A Minibinder on an MqsA-Family Antitoxin: Reading the Interface One Mutation at a Time

Let's begin with a glutamate. It sits on a strand of the target, right beside a second glutamate, and a third from another strand comes close enough for one binder arginine to reach two of the three at once. The target is a type II toxin-antitoxin system MqsA family antitoxin from bacteria, and the binder is a 74-residue minibinder. Nothing here was measured at the bench: the structures and the verdicts on binding are all computed predictions.

Target sequence: MYKKGDNCPVCSKGSLSEQVITEEFEYKRKKIQVPNYHVFSCNNCKEELVSPKTIRETEKILTDFRRRIDGLLTSSEIKDIRKKIGKTQTEMSSKFGVSPKTFARYENGQVTQSKSMDILLRIININPFILEDIYSQTRTNYEVLGKPSVPCCKEPHLQITYKVRKRAYKGFVKEAEFAA
Starting binder: MSRADRVRRRGARLLEESAGPVREQAERLVRLVQNPPHAGVWIRGFQRAIASLPDPKRQRILRLMDEFAEAVRQ

Structure prediction before any mutation:
């Protein structure tokens, strides 16, 4: 990490001076001004260096900026969804079959979720019990003739009755397709 | 493989995958590191250049940069 007054690592002849600026970034023709951008400039070779800390803090802001433009959930929105269903970051990662640190990385702005993951998170936000329904389907006896019952959920209007042949469909079927 | 070979190979991969403003910054970074060793260098302008890239490409460039920096550090 560079400090004010350090020898320049590029030319070895000058000294670094620190400036705190607002740096402009652009994504898909939209601009954002990011404050607290620490730049270290050499008075001899004029090279400008940025510390890893500044890069990481700025990247968190940029990740959410890009997410908003791309129509994806922000870090705080992902966190709110996870907290709403009462899971830790590790539990959430396990439920989605991703690496244990994935949700920590989403929530810290270190990596942007895929569009498919974003859609899954939005579905869970609408119906927090859908994961339980999915797991019940894999543990429920819905053999050829049986129909599984979805337990009463905290949101009764979201109860779904399943009539599914084993693995024959895309997983879940709407009540209207079979019960009607 | 020697440290110098790893640095050259990782730098070449970074340049190969870089275009336009990103390549300009990557060329500056590679030249900077070839003089005295300096791990973990972020030159100003590089983050701005990659900020406009779509996520798959940007993440690939970040990975290549991390691999380059690690090779320099070793």
């Amino acid at each position: 990490m560079y400090k004010k007054g350090d020898n320049c690592p590029v030319c070895s002849k000058g000294s670094l001076s620190e400036q705190v600026i607002t740096e402009e970034f652009e994504y898909k023709r939209k601009k954002i001004q990011v404050p607290n951008y620490h730049v270290f400039s050499c008075n001899n070779c004029k090279e400008e260096l940025v510390s890893p800390k500044t890069i990481r803090e700025t990247e968190k802001i940029l990740t959410d900026f890009r997410r908003r433009i791309d129509g994806l959930l922000t870090s705080s929105e992902i966190k709110d969804i996870r907290k709403k269903i009462g899971k830790t970051q590790t539990e959430m990662s396990s439920k989605f079959g991703v690496s244990p640190k994935t949700f920590a990385r989403y929530e810290n702005g270190q990596v942007t979720q895929s569009k498919s993951m974003d859609i899954l998170l939005r579905i869970i936000n609408i119906n927090p019990f859908i994961l339980e329904d999915i797991y019940s389907q894999t543990r429920t006896n819905y053999e050829v003739l049986g129909k599984p019952s979805v337990p009463c959920c905290k949101e009764p209007h979201l109860q779904i009755t399943y009539k599914v042949r084993k693995r024959a469909y895309k997983g879940f079927v709407k009540e209207a397709e079979f019960a009607a | 493989m020697s440290r110098a070979d790893r640095v050259r190979r990782r730098g070449a991969r970074l340049l190969e995958e870089s275009a336009g403003p990103v390549r300009e910054q990557a060329e500056r970074l590679v030249r900077l590191v070839q003089n005295p060793p300096h791990a973990g260098v972020w030159i100003r302008g590089f983050q701005r250049a990659i900020a406009s890239l779509p996520d798959p490409k940007r993440q690939r460039i970040l990975r290549l940069m991390d691999e380059f920096a690690e090779a320099v550090r070793q």

That first glutamate is the target's E48, its neighbor is E47, and the third is E23. In the starting model, the binder's R44 paired with E23 and E48, while its R28 paired with E47. Next to this acidic patch lay greasier ground: the binder's W42 and Q47 rested on the target's I55, and Q47 also covered F25. At the far edge, the binder's R58 met the target's E59 and R66. This design was our first reference.

1. The modeled complex suggested that R58→L, versus the reference, tightened binding to the target. On helix 4 of the binder, R58 had formed a salt bridge with the target's E59 but also held its positive charge close to R66. L58 gave up the salt bridge and still packed against R66. Relief from that like-charge clash may be the reason. L58 was carried forward into the new reference.

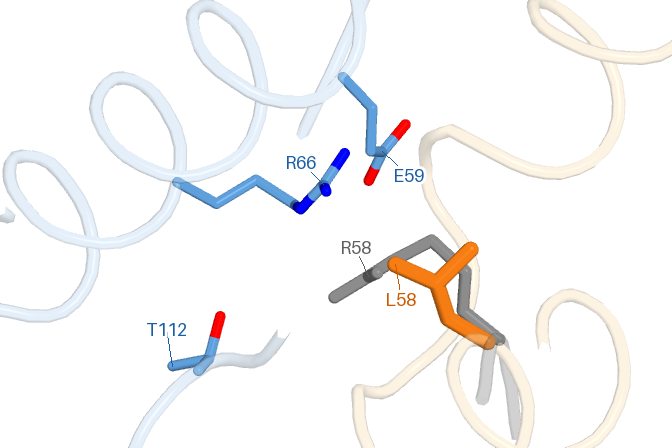
R58→L in the binder, old side chain gray and new one orange, with the target's E59, R66 and T112 in blue. Throughout, dashed lines are the polar contacts of just the one model drawn; the text goes by what most predictions agree on, which may be fewer bonds.

2. When you put V41→E into the binder, predicted affinity for the target fell sharply. V41 sat in a binder loop, with its small greasy side chain against the target's Y2. The model found no trustworthy placement for the variant, so E41's own contacts can't be read. A charged group probably suits that spot beside an aromatic ring less well than valine. The reference kept V41.

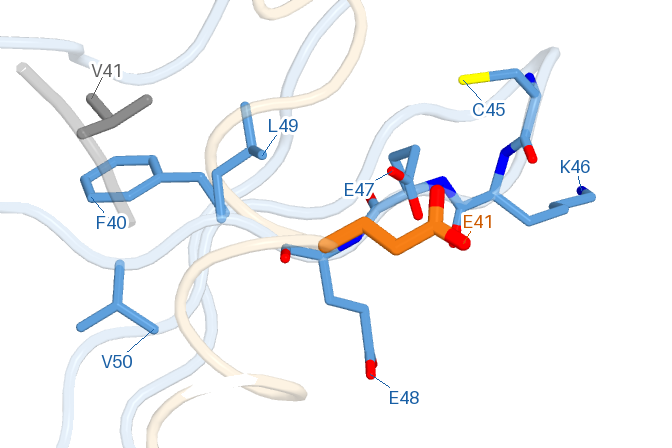
V41→E laid onto the earlier design's pose, with the target's F40, C45, K46, E47, E48, L49 and V50.

3. With A51→Y introduced into the binder, binding was predicted to stay about the same. A51, on helix 3, had touched the target's F25, and its backbone had hydrogen-bonded to R66. Y51 kept the backbone bond but packed on L62 and R66 instead of F25. Nearby, the binder's D55 picked up a salt bridge with R66. The larger side chain seems to have swapped one set of neighbors for another, with no clear net gain. A51 stayed in the reference.

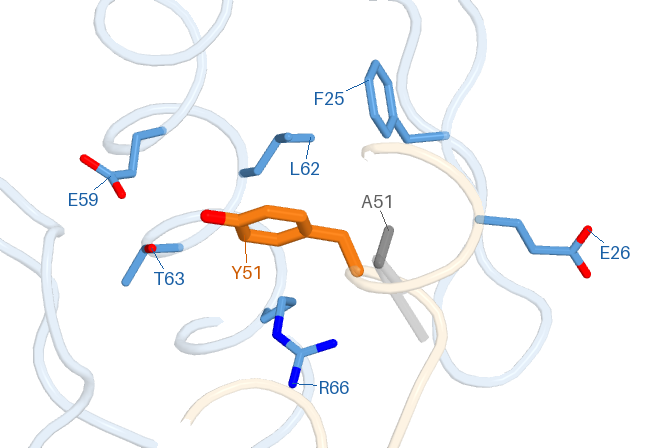
A51→Y, with the target's F25, E26, E59, L62, T63 and R66.

4. What P37→I, A39→H and R44→Y did together, basically, was reduce predicted binding by a large margin. All three sit in the long binder loop. P37 and A39 had made no steady contact with the target, whereas R44 had bridged E23 and E48 and packed on V39. The variant's pose was too uncertain to interpret. Tyrosine carries no positive charge to offer those glutamates, which may have mattered, but the three mutations were never separated here. None was kept.

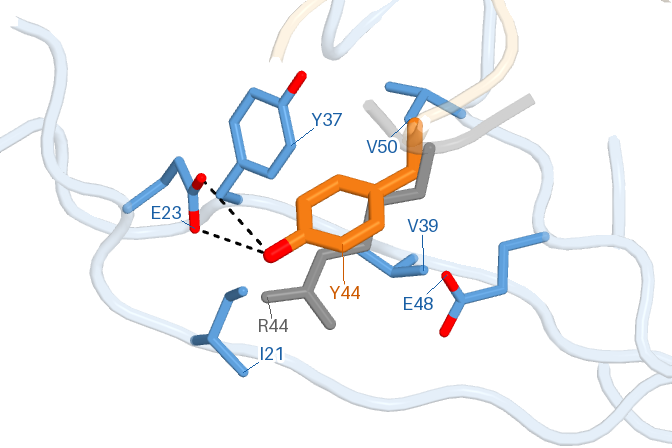
R44→Y, with the target's I21, E23, Y37, V39, E48 and V50.

5. The modeled complex suggested that L32→D, versus the reference, loosened binding to the target severely. L32 lies in the loop after helix 2 and had packed on the target's V10. The model could not settle on a placement once aspartate was there. The likely reason is simple: an acidic side chain is a poor match for a greasy valine. L32 stayed.

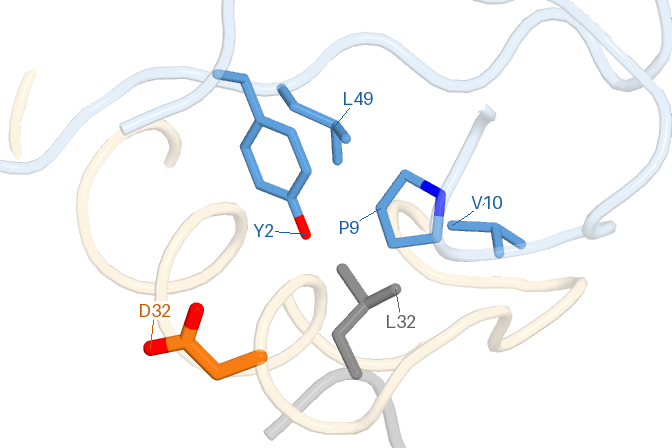
L32→D laid onto the earlier design's pose, with the target's Y2, P9, V10 and L49.

6. When you put Q59→R into the binder, predicted affinity for the target fell, though not drastically. Q59, on helix 4, had packed on the target's V111, and R59 still did. Around it, the binder's D55 gained a hydrogen bond to T112, while L58 lost its packing on R66. The new positive charge found no acidic partner in the model, so it may have brought a cost without a return. Q59 remained in the reference.

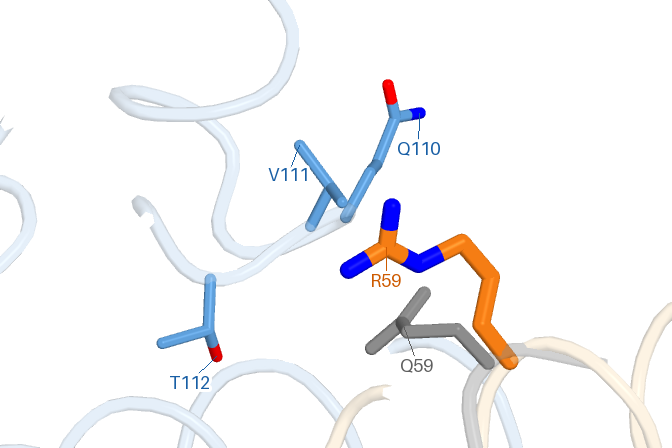
Q59→R, with the target's Q110, V111 and T112.

7. With L58→E introduced into the binder, binding was predicted to weaken greatly. L58 had packed on the target's R66. E58 formed a salt bridge with that same R66, which sounds attractive, but it also brought a negative charge close to the target's E59. Repulsion from E59 may have outweighed the new pairing, although the contacts alone don't account for so large a drop. The reference held on to L58.

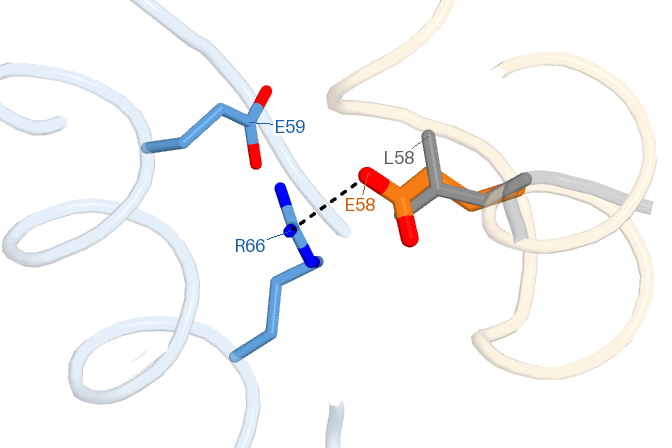
L58→E, with the target's E59 and R66.

8. What I43→D, R44→K and Q47→V did as a set, basically, was cut predicted binding heavily. I43 had only grazed the target's E47, E48 and L49. R44 had held its salt bridges to E23 and E48, and Q47 had hydrogen-bonded to Y37, E59 and the backbone of I55 while packing on F25 and I55. No reliable pose came back, so the new contacts are unknown. Putting D43 beside two glutamates invites repulsion, but we can't say which of the three did the damage. All three were dropped.

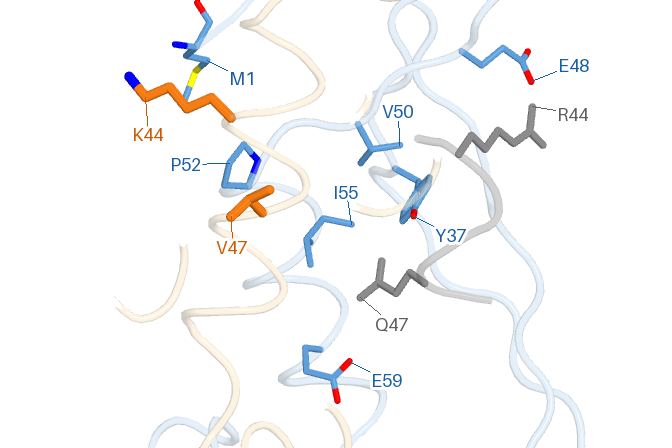
R44→K and Q47→V laid onto the earlier design's pose, with the target's M1, Y37, E48, V50, P52, I55 and E59.

9. The modeled complex suggested that R44→G, versus the reference, loosened binding to the target by a wide margin. This time R44 was changed alone. It had bridged E23 and E48, packed on V39, and hydrogen-bonded backbone to backbone with E48. Glycine has no side chain, so it cannot supply those salt bridges or that packing, and their loss is the probable cause. The model gave no dependable pose for the variant, and R44 stayed.

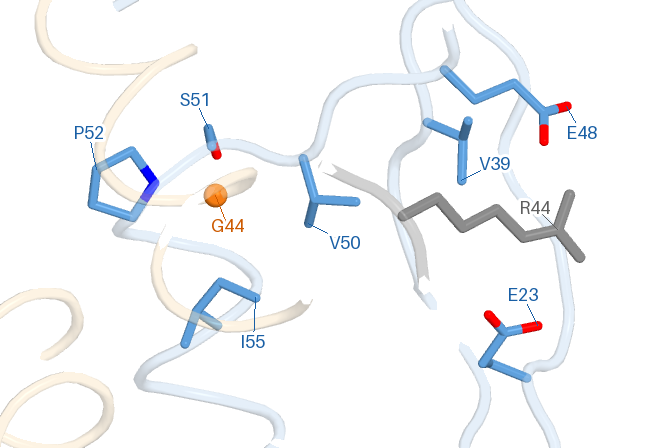
R44→G laid onto the earlier design's pose, with the target's E23, V39, E48, V50, S51, P52 and I55.

10. When you put L32→I and F68→L into the binder together, predicted affinity for the target rose. L32 had packed on the target's V10; I32 kept that contact and added one with E47. Position 68, on helix 4, made no steady target contact before or after. D55 also gained a hydrogen bond to T112, while L58 was left only grazing R66. The fuller contact at I32 may have helped, but the pair was not split, so neither mutation gets sole credit. Both joined the new reference.

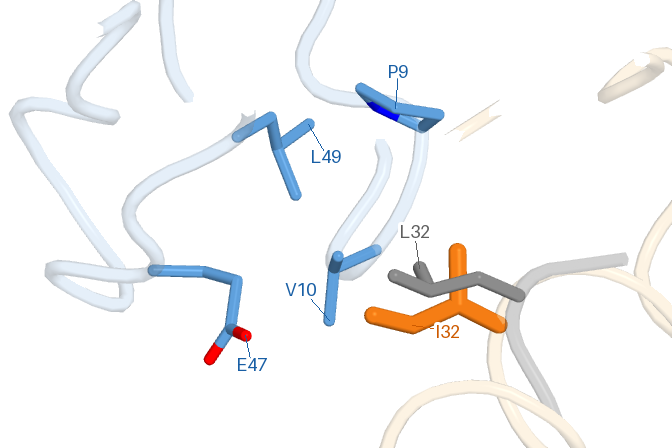
L32→I, with the target's P9, V10, E47 and L49.

11. With D55→E and L58→R introduced together, binding was predicted to weaken. D55, at the start of helix 4, had hydrogen-bonded to the target's T112. E55 kept that bond and added one to T112's backbone. R58 regained a salt bridge with E59 but again stood close to the like-charged R66, and Q59 lost its packing on V111. The renewed clash at R66 may explain the drop, though two mutations were in play. Neither was kept.

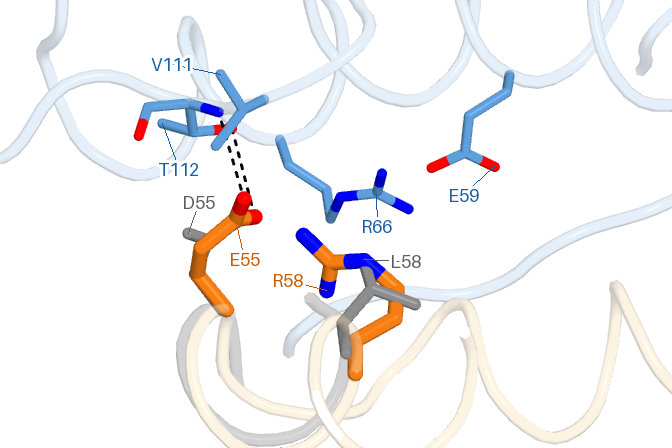
D55→E and L58→R, with the target's E59, R66, V111 and T112.

12. What L58→R did on its own, basically, was reduce predicted binding. L58 had been grazing E59 and R66. R58 made the salt bridge with E59, packed on R66, and placed two positive charges near each other. Q59 lost its contact with V111 here as well. As before, the like charge at R66 is the plausible cost. The reference kept L58.

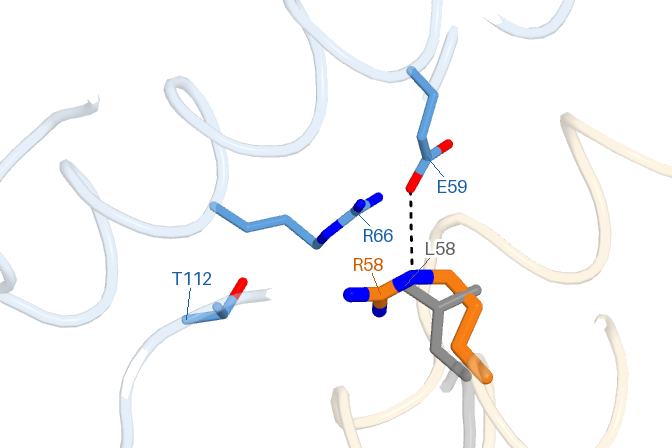
L58→R, with the target's E59, R66 and T112.

13. The modeled complex suggested that Q47→S with L53→Y, versus the reference, loosened binding to the target dramatically. Q47, on helix 3, had packed on F25, I55 and T58, and had hydrogen-bonded to Y37 and to the backbone of I55. L53 had only brushed Y27. The variant's placement was too unsure to read. Serine is much shorter than glutamine and may not span the same contacts, but L53→Y was changed too, so the blame stays shared. Both were discarded.

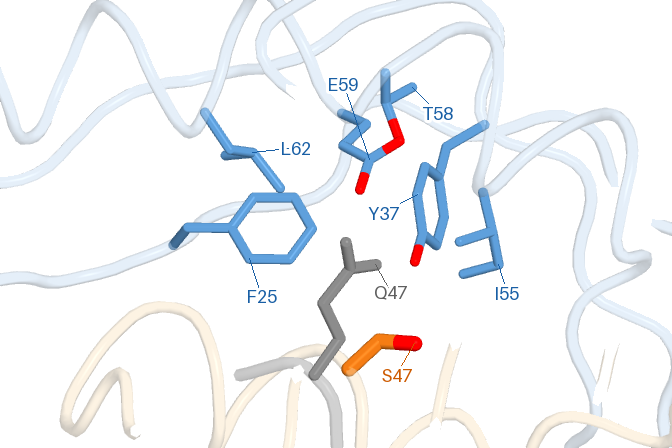
Q47→S, with the target's F25, Y37, I55, T58, E59 and L62.

14. When you put D55→E alone into the binder, predicted affinity for the target fell steeply. D55 had packed on the target's T112 and hydrogen-bonded to it. Glutamate has the same charge and is only slightly longer, yet no credible pose emerged. The contacts don't explain this, especially since E55 had held T112 when it was paired with R58. D55 stayed in the reference.

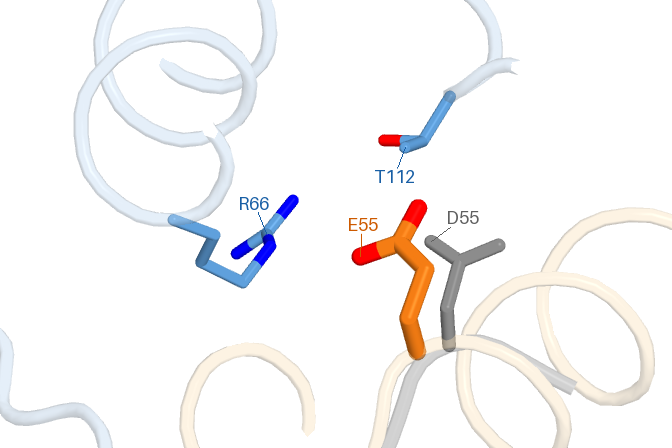
D55→E laid onto the earlier design's pose, with the target's R66 and T112.

15. With H38→F, W42→E and I43→V introduced together, binding was predicted to weaken strongly. H38 had packed on the target's P9 and hydrogen-bonded to its backbone; F38 kept only the packing. W42 had covered V50 and I55; E42 kept I55 and the backbone bond to V50 but lost the packing on V50. V43 grazed much the same residues as I43. Trading a broad aromatic for a charged group over greasy ground is a likely cost, but the three were not separated. None was carried forward.

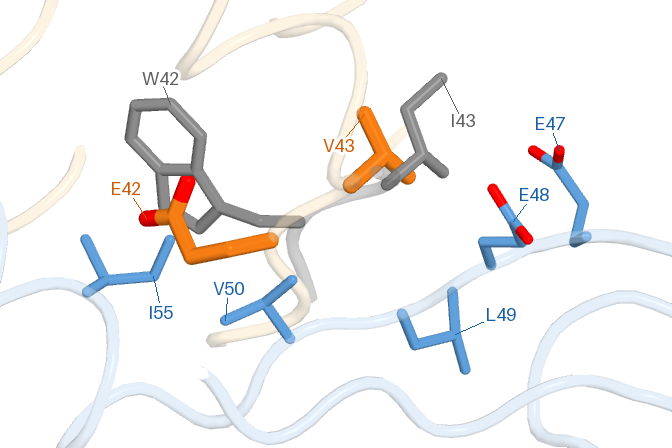
W42→E and I43→V, with the target's E47, E48, L49, V50 and I55.

16. What L58→D did, basically, was reduce predicted binding by a large amount. L58 had grazed E59 and R66; D58 made no steady contact at all. The disturbance spread, too: A51 lost its packing on F25 and its backbone bond to R66, and D55 lost its bond to T112. A negative charge in the neighborhood of the target's E59 is probably unwelcome. L58 remained.

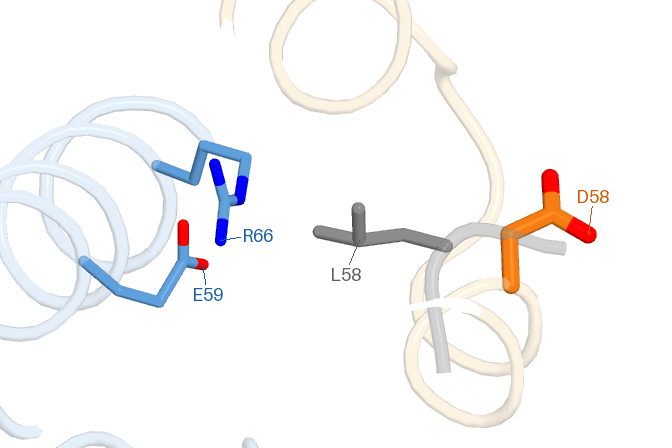
L58→D, with the target's E59 and R66.

17. The modeled complex suggested that P37→R, I43→V and L58→R together, versus the reference, tightened binding to the target. P37 had touched nothing steadily; R37 formed a salt bridge with the target's D6. V43 packed on E47, where I43 had only grazed it. R58 packed on R66, with like charges close once more. I32 shifted from V10 to P9 and L49, while D55 lost its bond to T112. The opposite charges of R37 and D6 offer a plausible source of the gain, but the set was never split. All three entered the new reference.

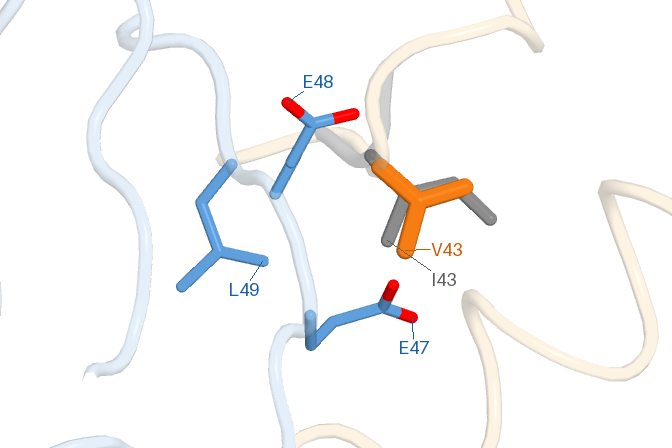
I43→V, with the target's E47, E48 and L49.

18. When you put W42→E and A51→L into the binder, predicted affinity for the target fell far. E42 kept the backbone bond to V50 and the packing on I55, but brought its negative charge close to the target's E59. L51 actually touched more than A51 had, reaching F25, Y27, L62 and R66. V33 lost its contacts with P9. Repulsion between E42 and E59 may have contributed, though the two mutations can't be told apart. The reference kept W42 and A51.

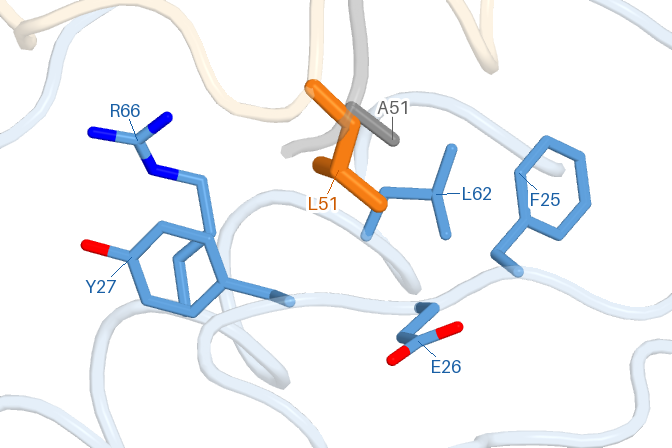
A51→L, with the target's F25, E26, Y27, L62 and R66.

So the best design overall was the reference set by the seventeenth variant. Compared with the starting binder it carries L32→I, P37→R, I43→V and F68→L, and position 58 is back to arginine. Its predicted binding is far better than the start's.

Final binder: MSRADRVRRRGARLLEESAGPVREQAERLVRIVQNPRHAGVWVRGFQRAIASLPDPKRQRILRLMDELAEAVRQ

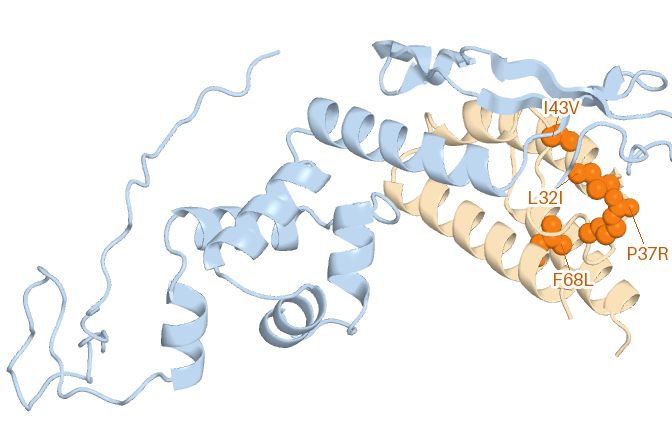
The whole final complex, target pale blue and binder pale orange, with the side chains that differ from the start shown as orange spheres.

What does this target want from a binder? Above all, the predictions favor an arginine at 44, facing E23 and E48. Glycine there was predicted to be far worse by itself, and the sets containing tyrosine or lysine fared no better. At 32 they favor a greasy side chain against the P9, V10 and L49 region, and at 41 a small greasy one near Y2; an acid at either spot was heavily penalized.

They also favor keeping W42 over I55 and Q47 across F25, I55 and Y37, though replacements at both were tried only alongside other mutations. D55 is best left alone, for reasons the contacts don't reveal. A51 tolerated tyrosine, with no gain.

Position 58 needs the most care. Acids there were predicted to be much worse. Leucine beat arginine in both direct comparisons, yet arginine sits in the best design, alongside R37 and V43. Leucine has not been tested in that setting, so it remains an open question. R37, opposite D6, looks promising but unproven on its own, and the same goes for V43 beside E47.

The broad lesson is to match charge with charge: arginines toward the target's acidic patch, greasy side chains toward its greasy patches, and no new acids near its glutamates.